Biochemist: An aspartate on a helix of our target, an HMA domain-containing protein, sits ringed by light-chain loops of an antibody Fv.

The target sequence: MKTTITIRGTHCKACKALIEDVCSDFKEIASCTVDFATGKTDIEHTDELNWDELKREIESAGDYKVELAHNI

The starting Fv: VH: QVQLQQSGPRLVRPSQTLSLTCAISGDSINSNTYGWSWIRQSPSRGLEWLGRTYYRSRQRNEYAVSVKSRITVNPDTSRNQFTLQLNSVTPEDTALYYCARAPFPTSSDYFIYWGQGTLVTVSS VL: QSALTQPASVSGSPGQSITISCTGTSSDFEKRKSVTWYQQHPDKAPKVLLYYISFRPSGVSSRFSGSKSGNTASLTISGLQAEDQADYHCSSRAGRYRLVFGGGTKLTVL

Structure prediction before any mutation:
């Protein structure tokens, strides 16, 4: 499955690298690509991904706000 | 300009507690942006990350497996510093101890700012 | 035994290029982007040369470059100079919350 989310608070390539590294801790995620200028984040994952856990891990790593779509 | 200044005793007896202090200038320990770590270096083990303290929703700590039963890292906001306490020391804890600041709290510790180092000898 | 393996020593002549390896023992390191290289001269704190595999902080010479392929990260020093004689350490995140260092590499400039 592919899902696009927005992460607020990204502004540099270090932010991109950090968030992508956090995503690598999740075996349910096959790829994570962050556009740090817009916060657009494309995630390729299984249906077993715990979105609340991913959101918590990203938001604890820095001053980020993970925005999940209502219809997810 | 961020600076980290270390202080504490250089000689500790076995079974006692090793205590070191890292005073911060040019920044605030209260910042929720950074992680604050202790690292040590010895000839036999090289560089060894010991633990960190940081604030994300609450005060948090993470410790290396090798020392987690004996270590405490505490912030002191009133003095803008953080401390290392390592209990029940042995001669194997003899090392050069550094404090350091990471640019993020947890997942990508790279340390641009280091204290000057404190050589601590554990000996009777 | 370090979780990251580095050669104990490397040597080179002025003007040459040398490479120092940092190898993980698990699939965790293969996916890591949080790889940092430090240079340490005698009686000094380590200094960041590279972070996130290949990013250079301001003030670090472009003679220092980094790469990673699979379970091995590499630091390359081109145009080797006498001042490059130092210890070199790699580090990486281990699991979610911990940090590990390599055993260190002593570079000798002949």
């Amino acid at each position: 499955m592919k899902t696009t989310i927005t992460i607020r608070g990204t502004h540099c390539k270090a932010c991109k690298a950090l968030i992508e590294d956090v995503c690598s801790d999740f075996k349910e995620i096959a790829s994570c690509t962050v556009d740090f200028a817009t916060g657009k984040t494309d995630i390729e994952h299984t249906d077993e991904l715990n979105w609340d856990e991913l959101k918590r891990e990203i938001e604890s790593a820095g001053d980020y706000k993970v925005e999940l779509a209502h219809n997810i | 300009q961020v600076q980290l200044q270390q202080s504490g005793p250089r000689l500790v007896r076995p079974s006692q507690t090793l205590s070191l202090t890292c005073a911060i200038s040019g920044d605030s320990i209260n910042s929720n942006t950074y992680g604050w770590s202790w690292i040590r270096q010895s000839p036999s083990r090289g560089l060894e990350w010991l633990g960190r303290t940081y604030y994300r929703s609450r005060q948090r700590n993470e410790y290396a497996v090798s020392v987690k039963s004996r270590i405490t890292v505490n912030p002191d906001t009133s003095r803008n510093q953080f401390t290392l306490q390592l209990n029940s020391v042995t001669p194997e804890d003899t090392a050069l101890y550094y404090c350091a600041r990471a640019p993020f709290p947890t997942s990508s510790d790279y340390f641009i700012y280091w204290g000057q180092g404190t050589l601590v000898t554990v000996s009777s | 035994q370090s979780a990251l393996t580095q050669p104990a020593s490397v040597s080179g002549s002025p003007g040459q290029s040398i490479t120092i390896s940092c190898t993980g023992t698990s699939s965790d390191f293969e996916k890591r982007k949080s790889v940092t290289w430090y240079q340490q001269h005698p009686d000094k704190a380590p200094k960041v040369l590279l972070y996130y595999i290949s990013f250079r902080p301001s003030g670090v010479s472009s003679r220092f470059s980094g790469s990673k392929s699979g379970n091995t990260a590499s630091l390359t020093i081109s145009g080797l100079q006498a001042e490059d004689q130092a210890d070199y350490h790699c580090s990486s995140r281990a699991g979610r919350y911990r940090l590990v260092f390599g055993g260190g590499t002593k570079l000798t400039v002949l």

Structural biologist: The structures and binding effects here are all model predictions, and experiments might show otherwise. That aspartate is Asp21; numbering runs sequentially along each chain, without an antibody scheme.

Biochemist: The first trial makes light-chain Tyr52→Ile and Arg96→His. The tyrosine rests on target Ala17 and Leu18; the arginine lies against Asp25 and pairs with Glu53 and Glu57. What happens to binding?

Structural biologist: Predicted binding weakens, so the start remains the current lead. The variant cannot be placed reliably, but losing the ring, the positive charge or both may be responsible.

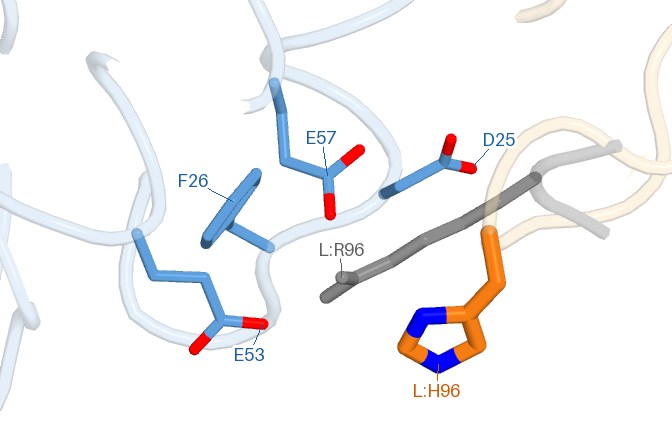
Light-chain Arg96→His is shown near target Asp25, Glu53 and Glu57, with the old side chain gray, the new orange and target residues blue. Each close-up shows one of several predicted models, with close polar atoms joined by dashes; the text counts only contacts that most of the models share.

Biochemist: Heavy-chain Ser107 grazes target Leu18 and Ala61, and light-chain Gly95 grazes target Asp25. With Ser107→Thr and Gly95→Ala, is less affinity retained?

Structural biologist: No, it is predicted to hold far more, and becomes the current lead. The threonine only brushes target Asp21, and the alanine Asp25. Elsewhere, light-chain Lys31 gains a hydrogen bond to the target's Ile29 backbone and light-chain Arg96 settles against target Glu57, while light-chain Arg32 loses its Asp21 salt bridge. The swaps may steady the loops; their own contacts explain little.

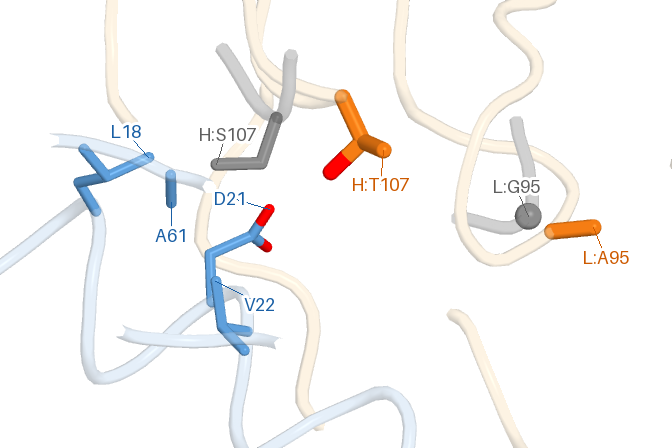
Heavy-chain Ser107→Thr and light-chain Gly95→Ala appear with target Leu18, Asp21 and Ala61.

Biochemist: Heavy-chain Phe104 now has no lasting contact, while light-chain Phe55 lies on target Lys13 and Ala17. Judge Phe104→Arg with Phe55→Ile: does binding drop?

Structural biologist: No, predicted binding climbs, and both swaps carry forward. The arginine lies along target Leu18 and hydrogen-bonds to the Ala61 backbone; the isoleucine covers target Lys13 and Ala14. Arginine's greasy stem and polar tip plausibly suit that spot, though either swap could contribute.

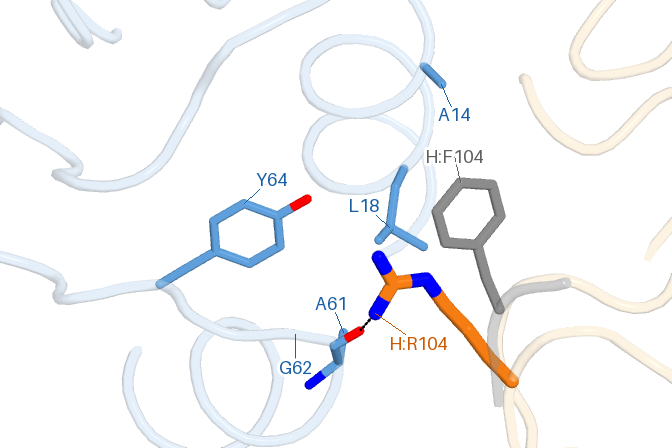
Heavy-chain Phe104→Arg appears with target Leu18 and Ala61.

Biochemist: Next are heavy-chain Thr107→Tyr and light-chain Arg32→Tyr. The threonine sits against target Val22 and Ala61; the arginine pairs with target Asp21 and Asp25 and hydrogen-bonds to Ser24. Is that predicted to strengthen or weaken binding?

Structural biologist: To weaken it greatly. No dependable pose emerges, so crowding by tyrosine and lost charge pairing are only possibilities.

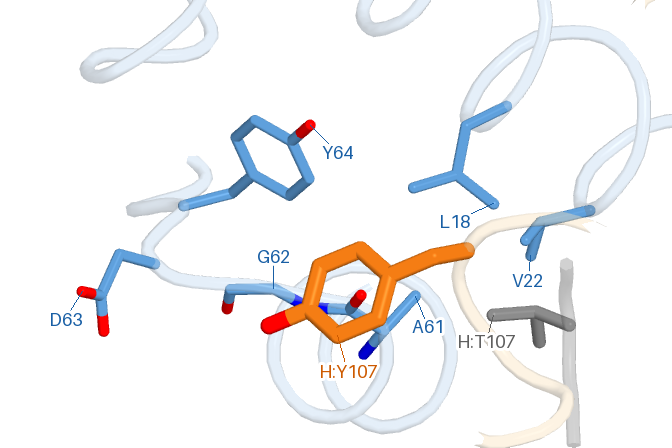
Heavy-chain Thr107→Tyr is laid onto the earlier pose near target Val22 and Ala61.

Biochemist: Heavy-chain Arg60 makes no stable contact, and heavy-chain Arg104 holds target Leu18 and Ala61. Do Arg60→His and Arg104→Phe reduce the binder's hold?

Structural biologist: Yes, the modelled hold is reduced. Phenylalanine still meets Leu18 but cannot make the backbone hydrogen bond, and heavy-chain Thr107 leaves target Ala61. That suggests the arginine's tip matters, although the histidine's effect isn't separated.

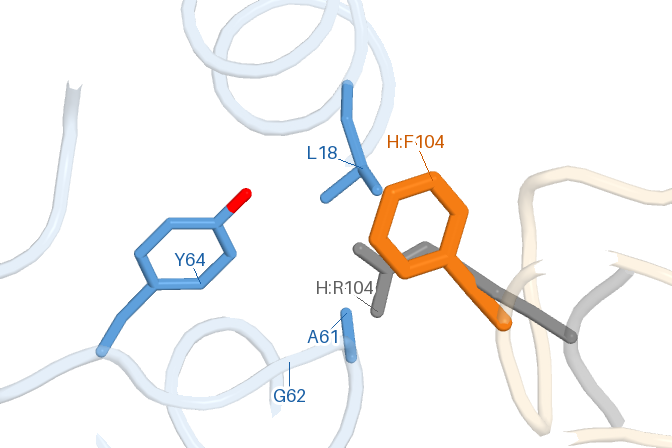
Heavy-chain Arg104→Phe is shown beside target Leu18 and Ala61.

Biochemist: Light-chain Lys33 lies across target Ala17, Glu20 and Asp21, pairing with the glutamate, and light-chain Tyr97 hydrogen-bonds to target Glu57. What follows from Lys33→Arg with Tyr97→His?

Structural biologist: Computed binding becomes much weaker. The arginine keeps the lysine's contacts, but the histidine hardly reaches Glu57, and light-chain Arg96 stops resting against it. A looser grip there may contribute, despite a new salt bridge to Glu57 from heavy-chain Arg56.

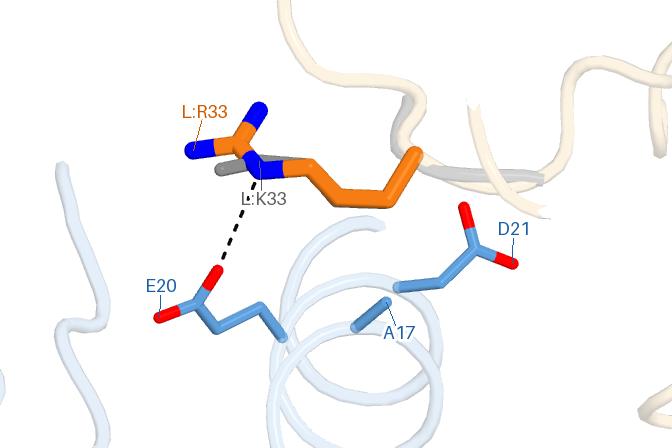
Light-chain Lys33→Arg appears with target Ala17, Glu20 and Asp21.

Biochemist: Take heavy-chain Thr107→Phe, where threonine meets target Val22 and Ala61, with light-chain Ser54→Asp, where serine has no regular partner. Does this retain less affinity than the current lead?

Structural biologist: No, it is expected to hold more, and becomes the current lead. The phenylalanine covers the same nonpolar patch, and the aspartate forms a salt bridge with target Lys13. Fuller packing, the new charge pair or both could explain the gain, even though light-chain Arg32 lets go of target Asp21 again.

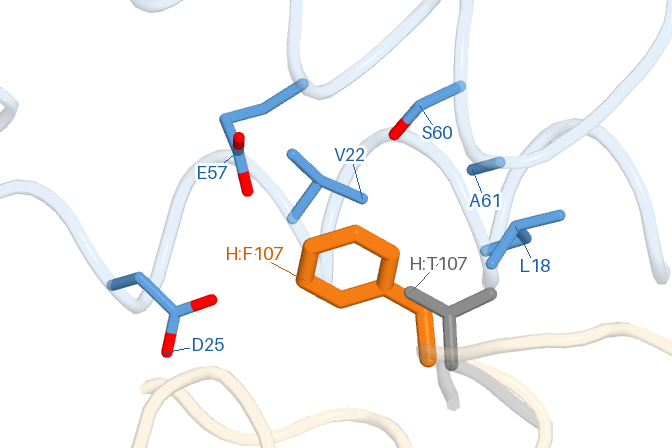
Heavy-chain Thr107→Phe is shown near target Val22 and Ala61.

Biochemist: Heavy-chain Ser108 skims target Leu18. Light-chain Arg93 pairs with target Asp21 and Asp25 and hydrogen-bonds to the Asp21 backbone. Judge Ser108→Arg with Arg93→Gly: does binding drop?

Structural biologist: Yes, predicted binding drops steeply. Glycine loses those contacts. The new arginine takes them over, but heavy-chain Phe107 comes off target Val22 and Ala61. Supplying the charge from another loop apparently costs neighbouring packing.

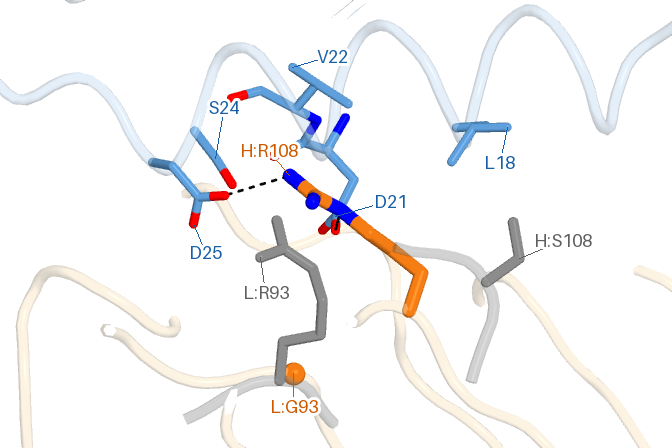
Heavy-chain Ser108→Arg and light-chain Arg93→Gly appear with target Asp21, Val22 and Asp25.

Biochemist: Heavy-chain Phe107→Ile and light-chain Tyr52→Gly replace the rings on target Val22 and Ala61, and on Ala17 and Leu18, respectively. Stronger or weaker?

Structural biologist: Predicted to be far weaker, with no trustworthy placement. Removing both rings probably leaves nonpolar surface poorly covered.

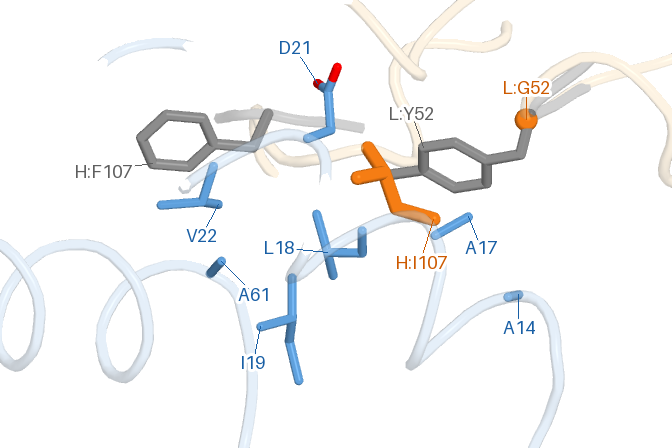
Heavy-chain Phe107→Ile and light-chain Tyr52→Gly are laid onto the earlier pose near target Ala17, Leu18, Val22 and Ala61.

Biochemist: Light-chain Lys33→Asn and Arg93→Thr change the partners of target Glu20, Asp21 and Asp25. Is the hold reduced?

Structural biologist: Yes, the computed hold is greatly reduced. The pose is uncertain, but short neutral side chains cannot form salt bridges with this acidic stretch, which is a likely cause.

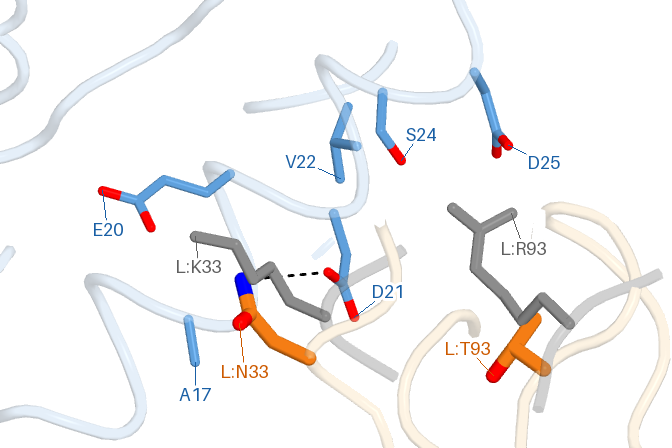
Light-chain Lys33→Asn and Arg93→Thr appear with target Glu20, Asp21 and Asp25.

Biochemist: Light-chain Tyr52 covers target Ala17 and Leu18, and light-chain Ala95 just reaches target Asp25. What consequence do Tyr52→Val and Ala95→Asp have?

Structural biologist: Modelled binding becomes much weaker. Valine meets target Ala14 and Ala17 but misses Leu18, while the aspartate puts negative charge near Asp25. Heavy-chain Phe107 and light-chain Lys31 also lose contacts. Both poorer packing and repulsion are plausible.

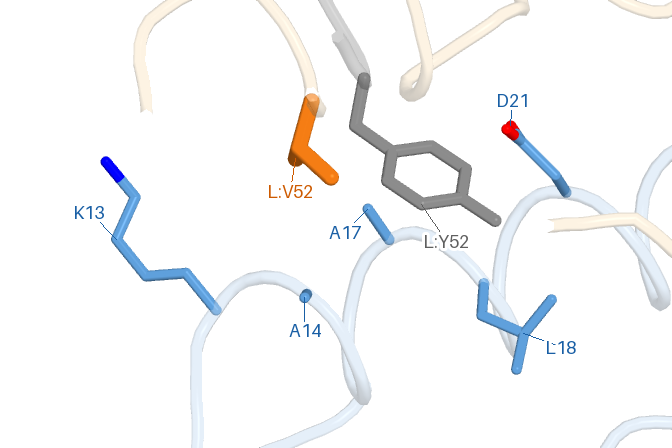
Light-chain Tyr52→Val is shown beside target Ala14, Ala17 and Leu18.

Biochemist: Heavy-chain Arg104→Gln changes the residue on target Leu18 and Ala61, and light-chain Tyr97→His the one bonded to target Glu57. Is less affinity retained?

Structural biologist: Yes, less is predicted. Histidine keeps the Glu57 hydrogen bond this time, whereas glutamine merely brushes target Ala61 and Gly62. That points toward the arginine's lost reach, without isolating it.

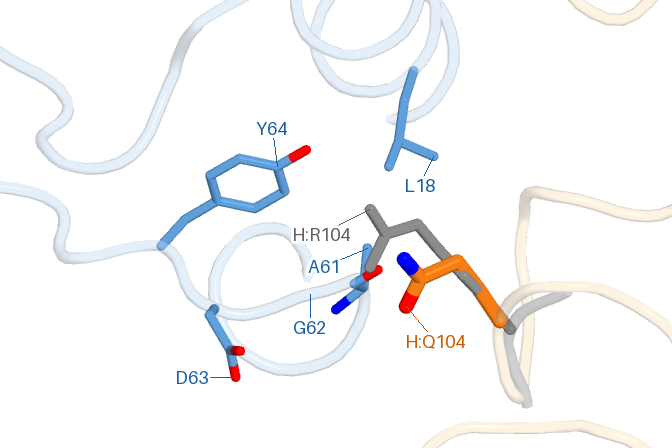
Heavy-chain Arg104→Gln appears with target Leu18, Ala61 and Gly62.

Biochemist: Judge heavy-chain Arg104→Met, at that same spot, with light-chain Arg96→Glu, where arginine lies against target Asp25 and pairs with Glu53. Does binding drop?

Structural biologist: Yes, sharply in the prediction, and no reliable pose is found. Glutamate would presumably repel those acids, and methionine cannot donate the hydrogen bond to target Ala61.

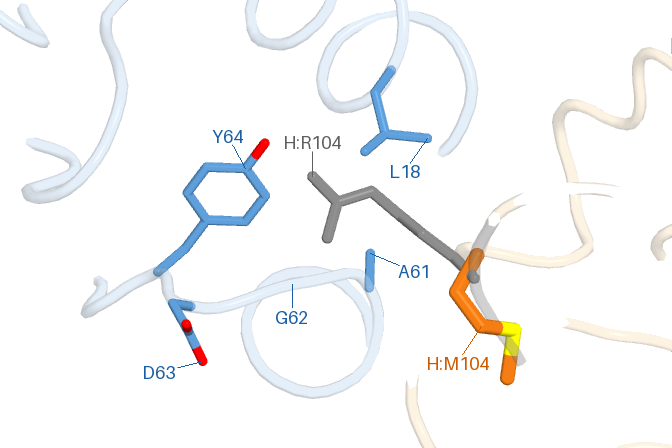
Heavy-chain Arg104→Met is shown near target Leu18 and Ala61.

Biochemist: Light-chain Lys31 touches target Ser24 and hydrogen-bonds to the Phe26 and Ile29 backbone; light-chain Arg93 bridges target Asp21 and Asp25. Should Lys31→Arg with Arg93→Ile strengthen or weaken binding?

Structural biologist: They are predicted to weaken it greatly. The new arginine keeps Ser24 and Ile29 but loses Phe26, and isoleucine scarcely meets Asp21. The missing salt bridges seem the likelier cause.

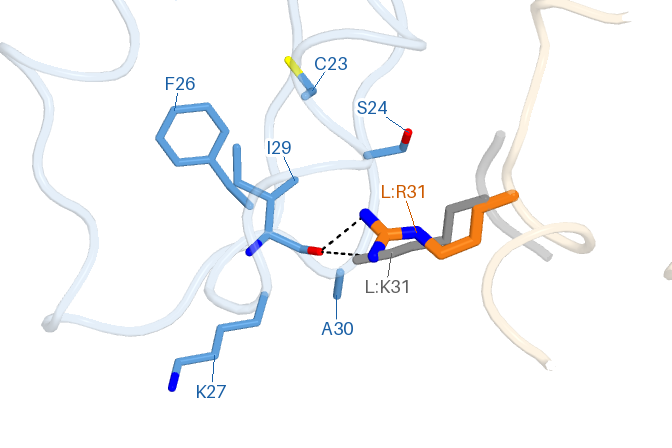
Light-chain Lys31→Arg appears with target Ser24, Phe26 and Ile29.

Biochemist: Heavy-chain Phe107→Gly removes the ring on target Val22 and Ala61, and light-chain Ala95→Gly the methyl near target Asp25. Does that reduce the hold?

Structural biologist: Yes, the predicted hold is reduced. The heavy-chain glycine only grazes target Leu18, and the light-chain one still skims Asp25. Lost packing or floppier loops could account for it.

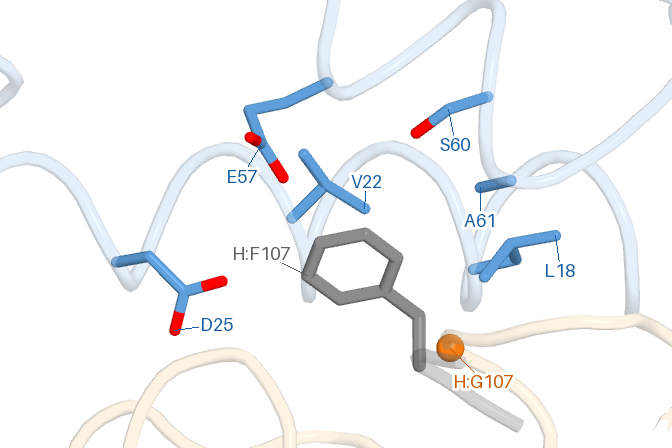
Heavy-chain Phe107→Gly is shown with target Leu18, Val22 and Ala61.

Biochemist: Light-chain Lys33 pairs with target Glu20, and light-chain Ser34 hydrogen-bonds to target Asp21 through both backbone and side chain. What do Lys33→Arg and Ser34→Lys do to binding?

Structural biologist: Predicted binding becomes far weaker, and the complex has no convincing pose. Despite its complementary charge, lysine may be too long for the serine's place, though the arginine could share the blame.

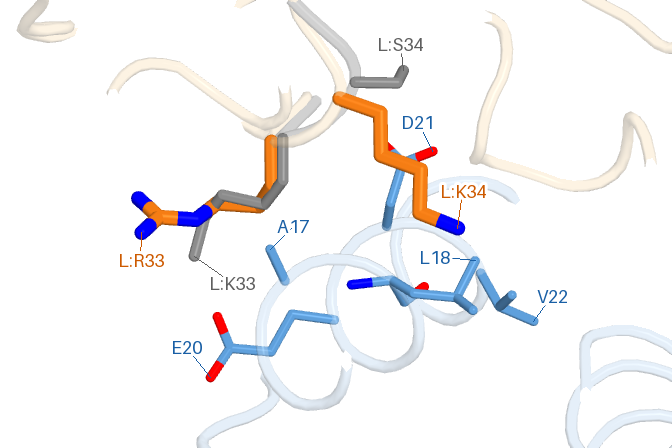
Light-chain Lys33→Arg and Ser34→Lys are laid onto the earlier pose near target Glu20 and Asp21.

Biochemist: Which design comes out best overall?

Structural biologist: The one from the seventh trial, predicted to bind far better than the start. It carries heavy-chain Arg104 and Phe107, with light-chain Asp54, Ile55 and Ala95.

Its sequence: VH: QVQLQQSGPRLVRPSQTLSLTCAISGDSINSNTYGWSWIRQSPSRGLEWLGRTYYRSRQRNEYAVSVKSRITVNPDTSRNQFTLQLNSVTPEDTALYYCARAPRPTFSDYFIYWGQGTLVTVSS VL: QSALTQPASVSGSPGQSITISCTGTSSDFEKRKSVTWYQQHPDKAPKVLLYYIDIRPSGVSSRFSGSKSGNTASLTISGLQAEDQADYHCSSRAARYRLVFGGGTKLTVL

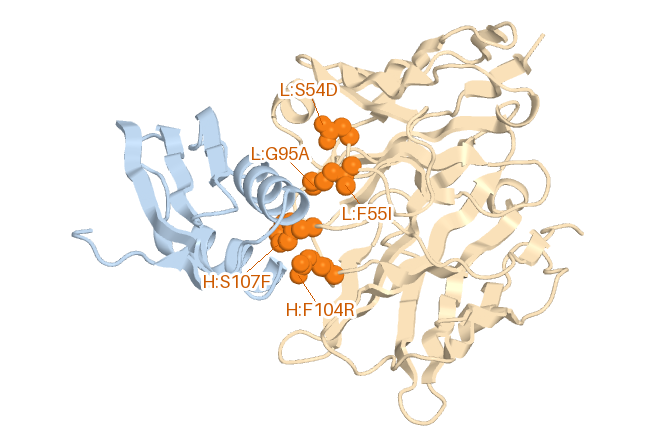
The whole final complex shows the target in pale blue, the binder in pale orange and side chains that differ from the start as orange spheres.

Biochemist: So what does this target want from a binder?

Structural biologist: The predictions favor positive charge along its acidic helices: light-chain Arg93 at target Asp21 and Asp25, with light-chain Lys33, Arg32 and Arg96 facing target Glu20, Asp25 and Glu53, respectively. Light-chain Ser34, Lys31 and Tyr97 add hydrogen bonds to target Asp21, the loop backbone and Glu57, while light-chain Asp54 answers target Lys13.

On the nonpolar surface they favor rings, heavy-chain Phe107 over target Val22 and Ala61 and light-chain Tyr52 over target Ala17 and Leu18, with heavy-chain Arg104 as a long donor to the target's Ala61 backbone.

Because swaps come in pairs, each preference is an inference. Still, the predictions argue against shrinking those rings, putting acids near target Asp25 or Glu53, enlarging light-chain Lys33 and Ser34, or removing light-chain Arg93, even when another loop supplies its charge.